The target is an HNH nuclease domain-containing protein from a marine sediment metagenome.

Target sequence: MSKKYKGLKRTPRDKTLDDLQRRYIRLISGGYCKRCGEYVGERMIEVAHIYRRNRKTVRWDFRNVYPLCKDNPLTGRKGCHYQLDSDPIKMASFLYDVLTTEEVEDLQRLANMTIKDYPIDREKIKAELKEKIRLLEV

Starting antibody Fv, numbered sequentially along each chain: VH: EVQLVESGGVVVQPGGSLRLSCAASGFTLSDYHMSWVRQAPGKGLEWVSLITRVTGFTYYADSVKGRFTISRDNSKNSLYLQMSSLRAEDTALYYCASVELISERPRAFYMDVWGKGTTVTVSS VL: DIQMTQSPSSLSASVGDRVTITCQASQVNVESLNWYQQKPGKAPKLLIYDASKLHTGVPSRFSGSGSGTDFTFTISSLQPEDIATYYCQQNFFNPITFGPGTKVDIK

All structures and binding outcomes described here come from computation, and none has been measured.

## Round 1: heavy-chain 52 and 57

The heavy-chain CDR-H2 substitutions p.Thr52Ile/p.Phe57Met score below the starting design. Ile52 still rests against target Asp97 but lacks the hydroxyl with which threonine hydrogen-bonds to it. Met57 keeps the phenylalanine's contact with target Arg35 and loses Cys36. Either loss could be responsible, and the starting design remains the current lead.

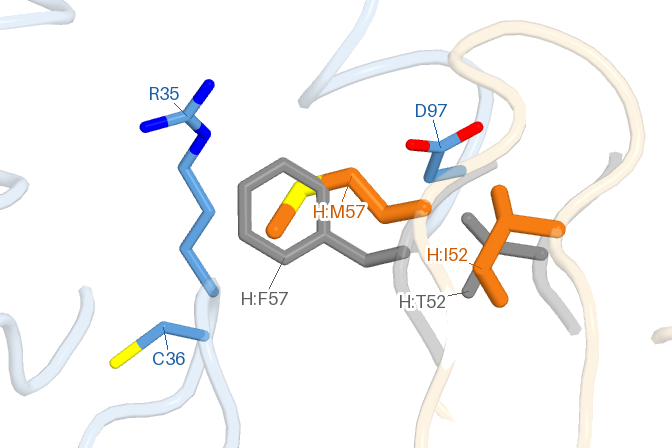
Heavy-chain p.Thr52Ile/p.Phe57Met near target Arg35, Cys36 and Asp97, with old side chains in gray, new ones in orange and target residues in blue. Here and below, any dashes link polar atoms that lie close in one sampled model; only those that persist from model to model count as bonds in the text.

## Round 2: heavy-chain 103 and light-chain 93

With heavy-chain p.Ser103Asn and light-chain p.Phe93Ala, predicted affinity is far lower. Ser103, in CDR-H3, only grazes target Thr100 and Glu103, whereas Phe93, in CDR-L3, lies against target Ile28, Ser29 and Lys34. The variant cannot be placed reliably, so its contacts are unknown. Removing the large ring is a plausible but unproven cause, and both substitutions are dropped.

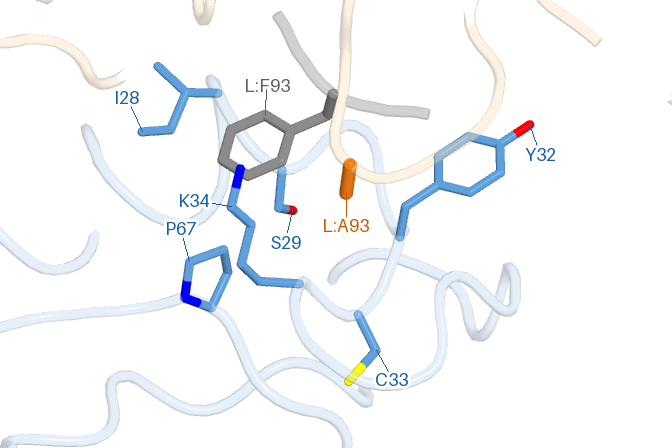
Light-chain p.Phe93Ala near target Ile28, Ser29 and Lys34.

## Round 3: heavy-chain 52

Heavy-chain p.Thr52Arg improves the modelled interface. Where threonine offers target Asp97 a hydrogen bond, arginine forms a salt bridge and also reaches the backbone of target Lys34. Its length and positive charge probably suit this acidic spot on the target's helix. This variant becomes the current lead.

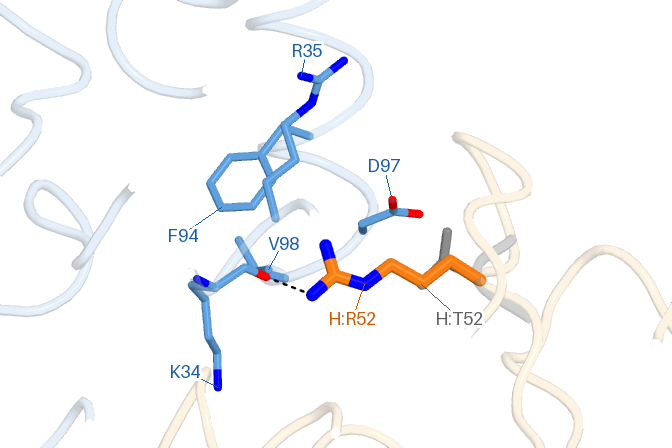
Heavy-chain p.Thr52Arg with target Lys34 and Asp97.

## Round 4: light-chain 93 and 95

Light-chain p.Phe93Met/p.Pro95Phe scores above the current lead. In the lead, Phe93 contacts only target Lys34; the flexible Met93 adds Ser29 and Pro67. Phe95, like the proline it replaces, sits against target Tyr32.

The surroundings shift too. Light-chain Phe92 gains contact with target Tyr32, and light-chain Asn94 moves its hydrogen bond from the backbone of target Gly37 to that of Lys34. Heavy-chain Leu101 picks up target Thr100, while heavy-chain Tyr59 leaves Cys36 and light-chain Glu31 loses its bond to Tyr24. A better overall fit of CDR-L3 may explain the gain, and the substitutions are carried forward together.

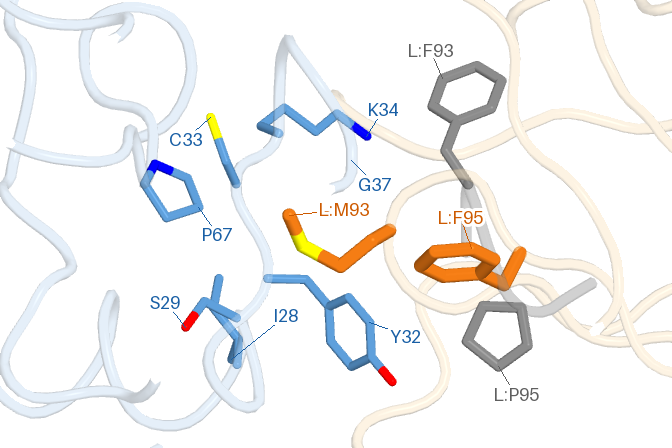
Light-chain p.Phe93Met/p.Pro95Phe near target Ser29, Tyr32, Lys34 and Pro67, with the old binder laid onto the new pose.

## Round 5: heavy-chain 52 and 54

Predicted affinity is higher with heavy-chain p.Arg52Lys/p.Val54Ala. Lys52 stays against target Asp97 but gives up the salt bridge and the hydrogen bond to target Lys34. It also avoids arginine's close approach to the like charge of Lys34. Ala54 loses target Tyr96 while keeping Ser93 and its backbone hydrogen bond to Asp97, and heavy-chain Thr55 gains target Phe94.

Less repulsion or a closer seating of the loop might outweigh the lost contacts, though neither substitution can be credited alone. Both enter the current lead.

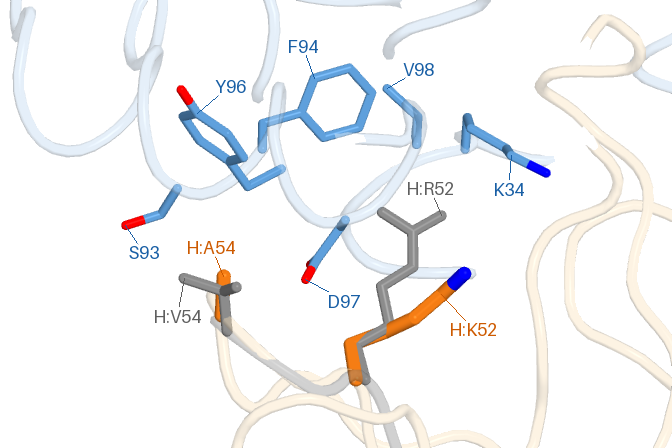
Heavy-chain p.Arg52Lys/p.Val54Ala near target Lys34, Ser93, Tyr96 and Asp97.

## Round 6: heavy-chain 53 and 107

The modelled interface deteriorates sharply with heavy-chain p.Arg53Asp/p.Arg107Met. Arg53 hydrogen-bonds to the backbone of target Tyr96 and Leu99; the short Asp53 makes neither bond and brings a negative charge to the edge of Asp97. In CDR-H3, Met107 loses arginine's bonds to the backbone of target Phe62 and Val65, lying instead against Lys34, Tyr66 and Pro67. Both positions shed hydrogen bonds, so this round cannot apportion the cost. Neither substitution is kept.

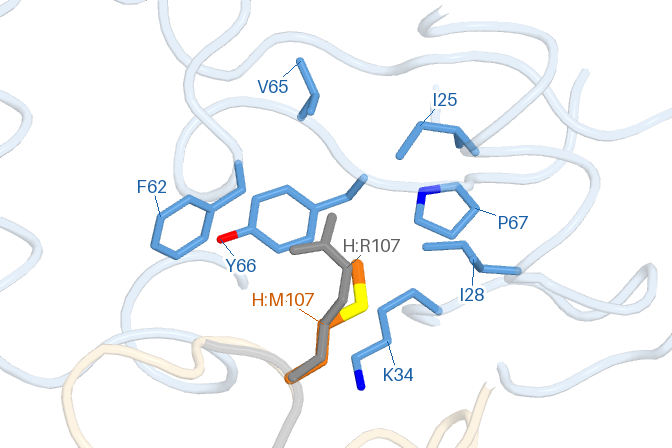
Heavy-chain p.Arg107Met near target Lys34, Phe62, Val65, Tyr66 and Pro67.

## Round 7: light-chain 94

Light-chain p.Asn94Leu scores far below the current lead and is discarded. Asparagine's amide hydrogen-bonds to the backbone of target Lys34. Leucine is similar in size but nonpolar, and it merely brushes the target loop from Cys33 to Gly37. Heavy-chain Pro106 and Arg107 also lose their packing against target Phe62, suggesting that the bond helps position more than its own loop.

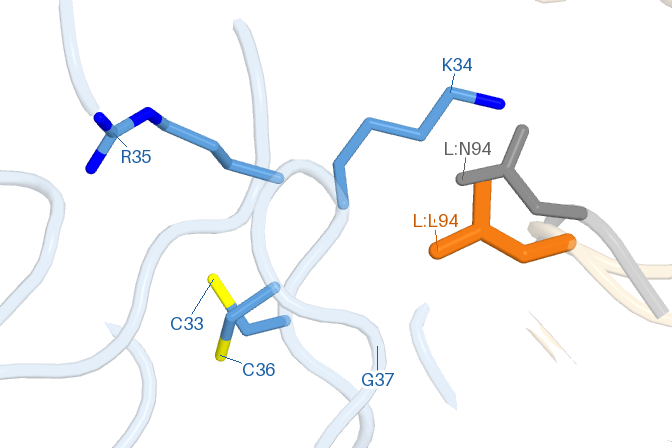
Light-chain p.Asn94Leu beside the target loop from Cys33 to Gly37.

## Round 8: heavy-chain 107

Heavy-chain p.Arg107Trp leaves predicted affinity about the same. Tryptophan gives up the backbone bonds to target Phe62 and Val65 and the contact with Tyr66, and settles against Lys34. Burying its broad ring may compensate, so arginine's bonds appear replaceable. The current lead keeps Arg107.

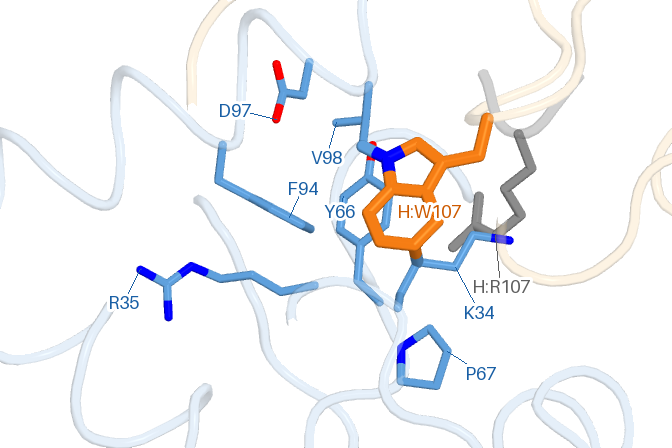
Heavy-chain p.Arg107Trp near target Lys34 and Tyr66.

## Round 9: heavy-chain 52 and 53

For heavy-chain p.Lys52His/p.Arg53Leu, predicted affinity is much lower. The pair removes the positive charges around target Asp97, and leucine's side chain cannot reproduce arginine's bonds to the backbone of Tyr96 and Leu99. No trustworthy binding arrangement emerges, so this explanation rests on chemistry alone. The current lead stands.

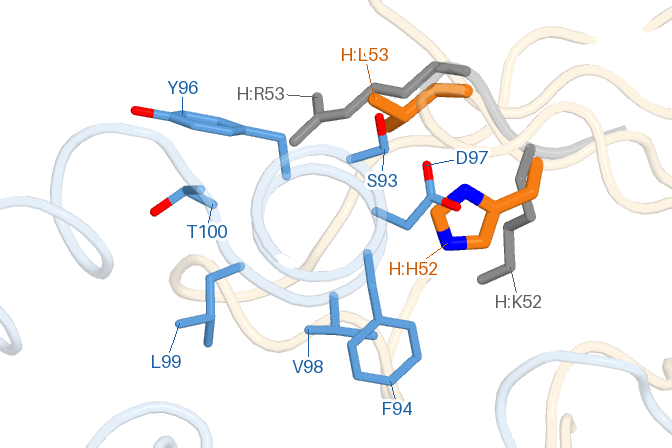
Heavy-chain p.Lys52His/p.Arg53Leu near target Tyr96, Asp97 and Leu99, with the variant laid onto the earlier design's pose.

## Round 10: heavy-chain 55

With heavy-chain p.Thr55Gln, the modelled interface deteriorates markedly. Threonine nestles against target Ser93, Phe94 and Asp97, bonding to Asp97 through both its backbone and its hydroxyl. Glutamine retains the backbone bond and the contacts with Ser93 and Phe94, but its longer side chain bonds to target Arg35 instead. That seems a poor exchange for a snug fit with Asp97, and Thr55 stays.

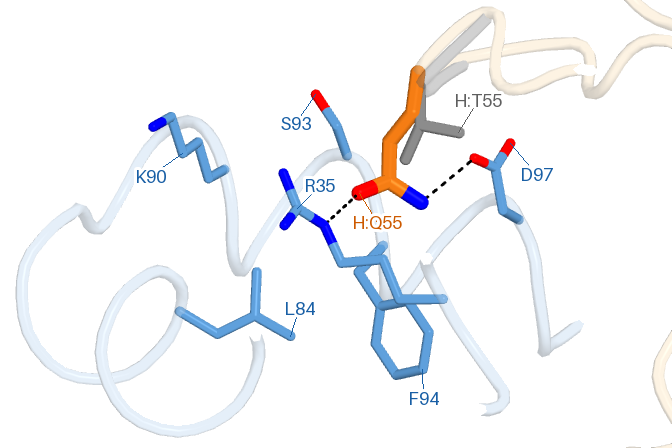
Heavy-chain p.Thr55Gln with target Arg35, Ser93, Phe94 and Asp97.

## Round 11: heavy-chain 59 and 107

Heavy-chain p.Tyr59Phe/p.Arg107Met scores about level with the current lead and is not adopted. Lacking the hydroxyl, Phe59 in CDR-H2 loses the bond to the backbone of target Arg35, but it keeps Gly37 and adds Cys36. Met107 again trades backbone bonds for packing, here against target Ile28, Lys34, Tyr66 and Pro67. Since methionine is tolerated in this pairing, p.Arg53Asp is the likelier cause of the drop in round 6.

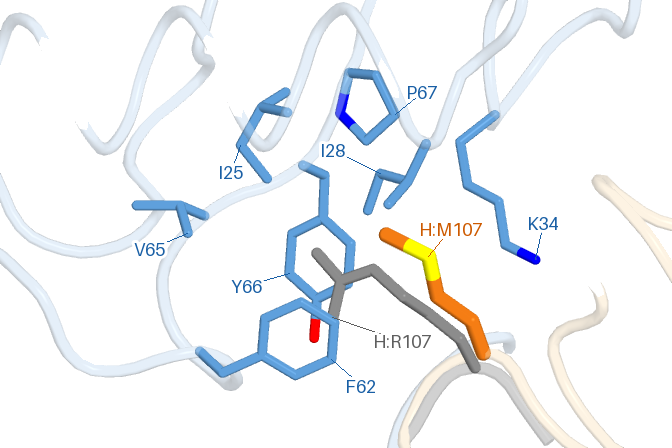
Heavy-chain p.Arg107Met near target Ile28, Lys34, Tyr66 and Pro67.

## Round 12: heavy-chain 53 and light-chain 93

Combining heavy-chain p.Arg53Tyr with light-chain p.Met93Gln makes predicted affinity far lower. Tyr53 lies against target Tyr96 and bonds to its backbone, but loses the bond to Leu99 along with the positive charge. Gln93 keeps target Ser29 and Lys34, loses Pro67, and swaps packing against Tyr32 for a bond to its backbone. Either change could be costly, and both are set aside.

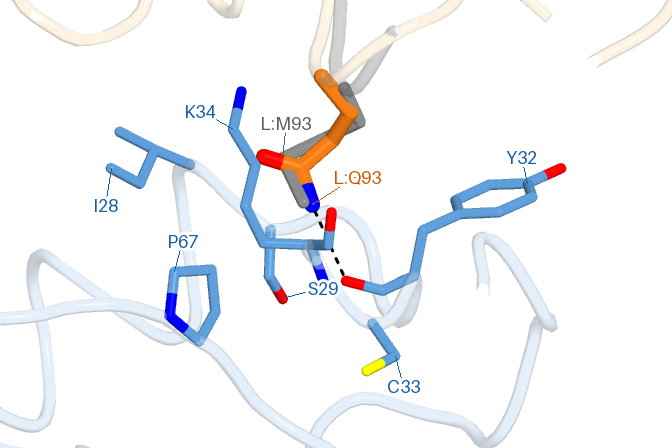
Light-chain p.Met93Gln near target Ser29, Tyr32, Lys34 and Pro67.

## Round 13: heavy-chain 52

Heavy-chain p.Lys52Asn scores below the current lead, which retains lysine. Asparagine stays against target Asp97 and even adds a hydrogen bond to it, but heavy-chain Pro106 and Arg107 lose their packing against target Phe62. Together with round 3, this suggests that a long, positive side chain serves better here than a short, neutral hydrogen-bond donor.

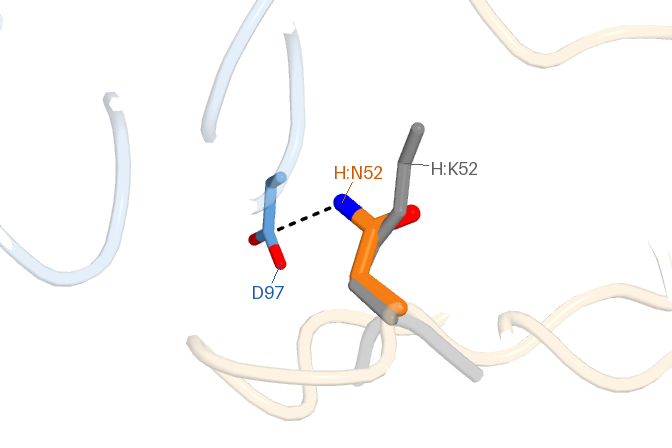
Heavy-chain p.Lys52Asn beside target Asp97.

## Round 14: heavy-chain 106

The modelled interface is essentially unchanged in quality with heavy-chain p.Pro106Val, which is not carried forward. Proline, in CDR-H3, touches target Phe62, Arg63 and Leu99; valine keeps only Arg63, and heavy-chain Arg107 also loses its packing against Phe62. The contacts do not explain why this costs so little, but the result cautions against blaming Phe62 for rounds 7 and 13.

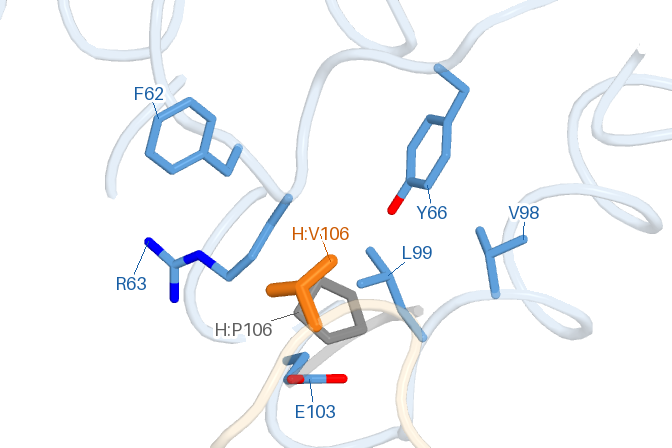
Heavy-chain p.Pro106Val near target Phe62, Arg63 and Leu99.

## The resulting design and what the target wants

The best design comes from round 5 and carries heavy-chain p.Thr52Lys/p.Val54Ala and light-chain p.Phe93Met/p.Pro95Phe. Its predicted affinity is far higher than that of the starting design, and its interface is modelled with confidence.

Final sequence: VH: EVQLVESGGVVVQPGGSLRLSCAASGFTLSDYHMSWVRQAPGKGLEWVSLIKRATGFTYYADSVKGRFTISRDNSKNSLYLQMSSLRAEDTALYYCASVELISERPRAFYMDVWGKGTTVTVSS VL: DIQMTQSPSSLSASVGDRVTITCQASQVNVESLNWYQQKPGKAPKLLIYDASKLHTGVPSRFSGSGSGTDFTFTISSLQPEDIATYYCQQNFMNFITFGPGTKVDIK

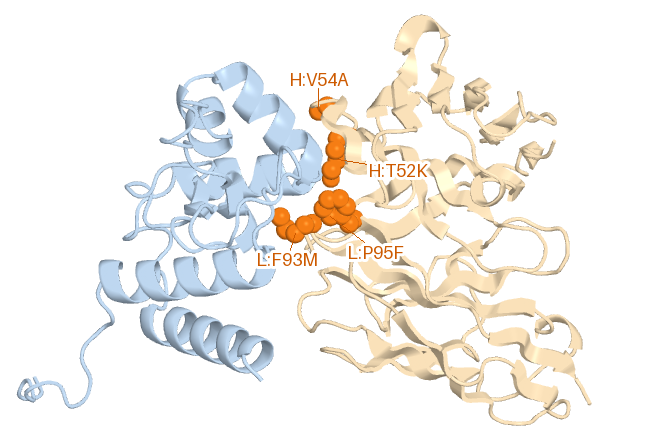
The whole final complex, with the target in pale blue, the binder in pale orange and side chains that differ from the start as orange spheres.

The predictions favor a CDR-H2 fitted closely around target Asp97 and its helix, supported by heavy-chain His33. That means a long, positive side chain at heavy-chain 52 and a compact, hydrogen-bonding threonine at 55. Lys52 does best alongside the small Ala54. Arginine is the safest choice at heavy-chain 53, where it bonds to the backbone of target Tyr96 and Leu99: every replacement scores far lower, although each comes with another substitution.

On the target's stretch from Ser29 to Lys34, the predictions favor a polar asparagine at light-chain 94 to bond to the backbone. It is best flanked by sizeable nonpolar side chains, with Met93 reaching target Pro67 and Phe95 against Tyr32, though these are supported only as a pair.

Heavy-chain 106 and 107 appear more forgiving, as does 59, changed only together with 107. The predictions argue against short, neutral residues at heavy-chain 52, lengthening 55 to glutamine, and removing the polar group at light-chain 94. Less directly, they also disfavor replacing heavy-chain Arg53, or making light-chain 93 tiny or polar.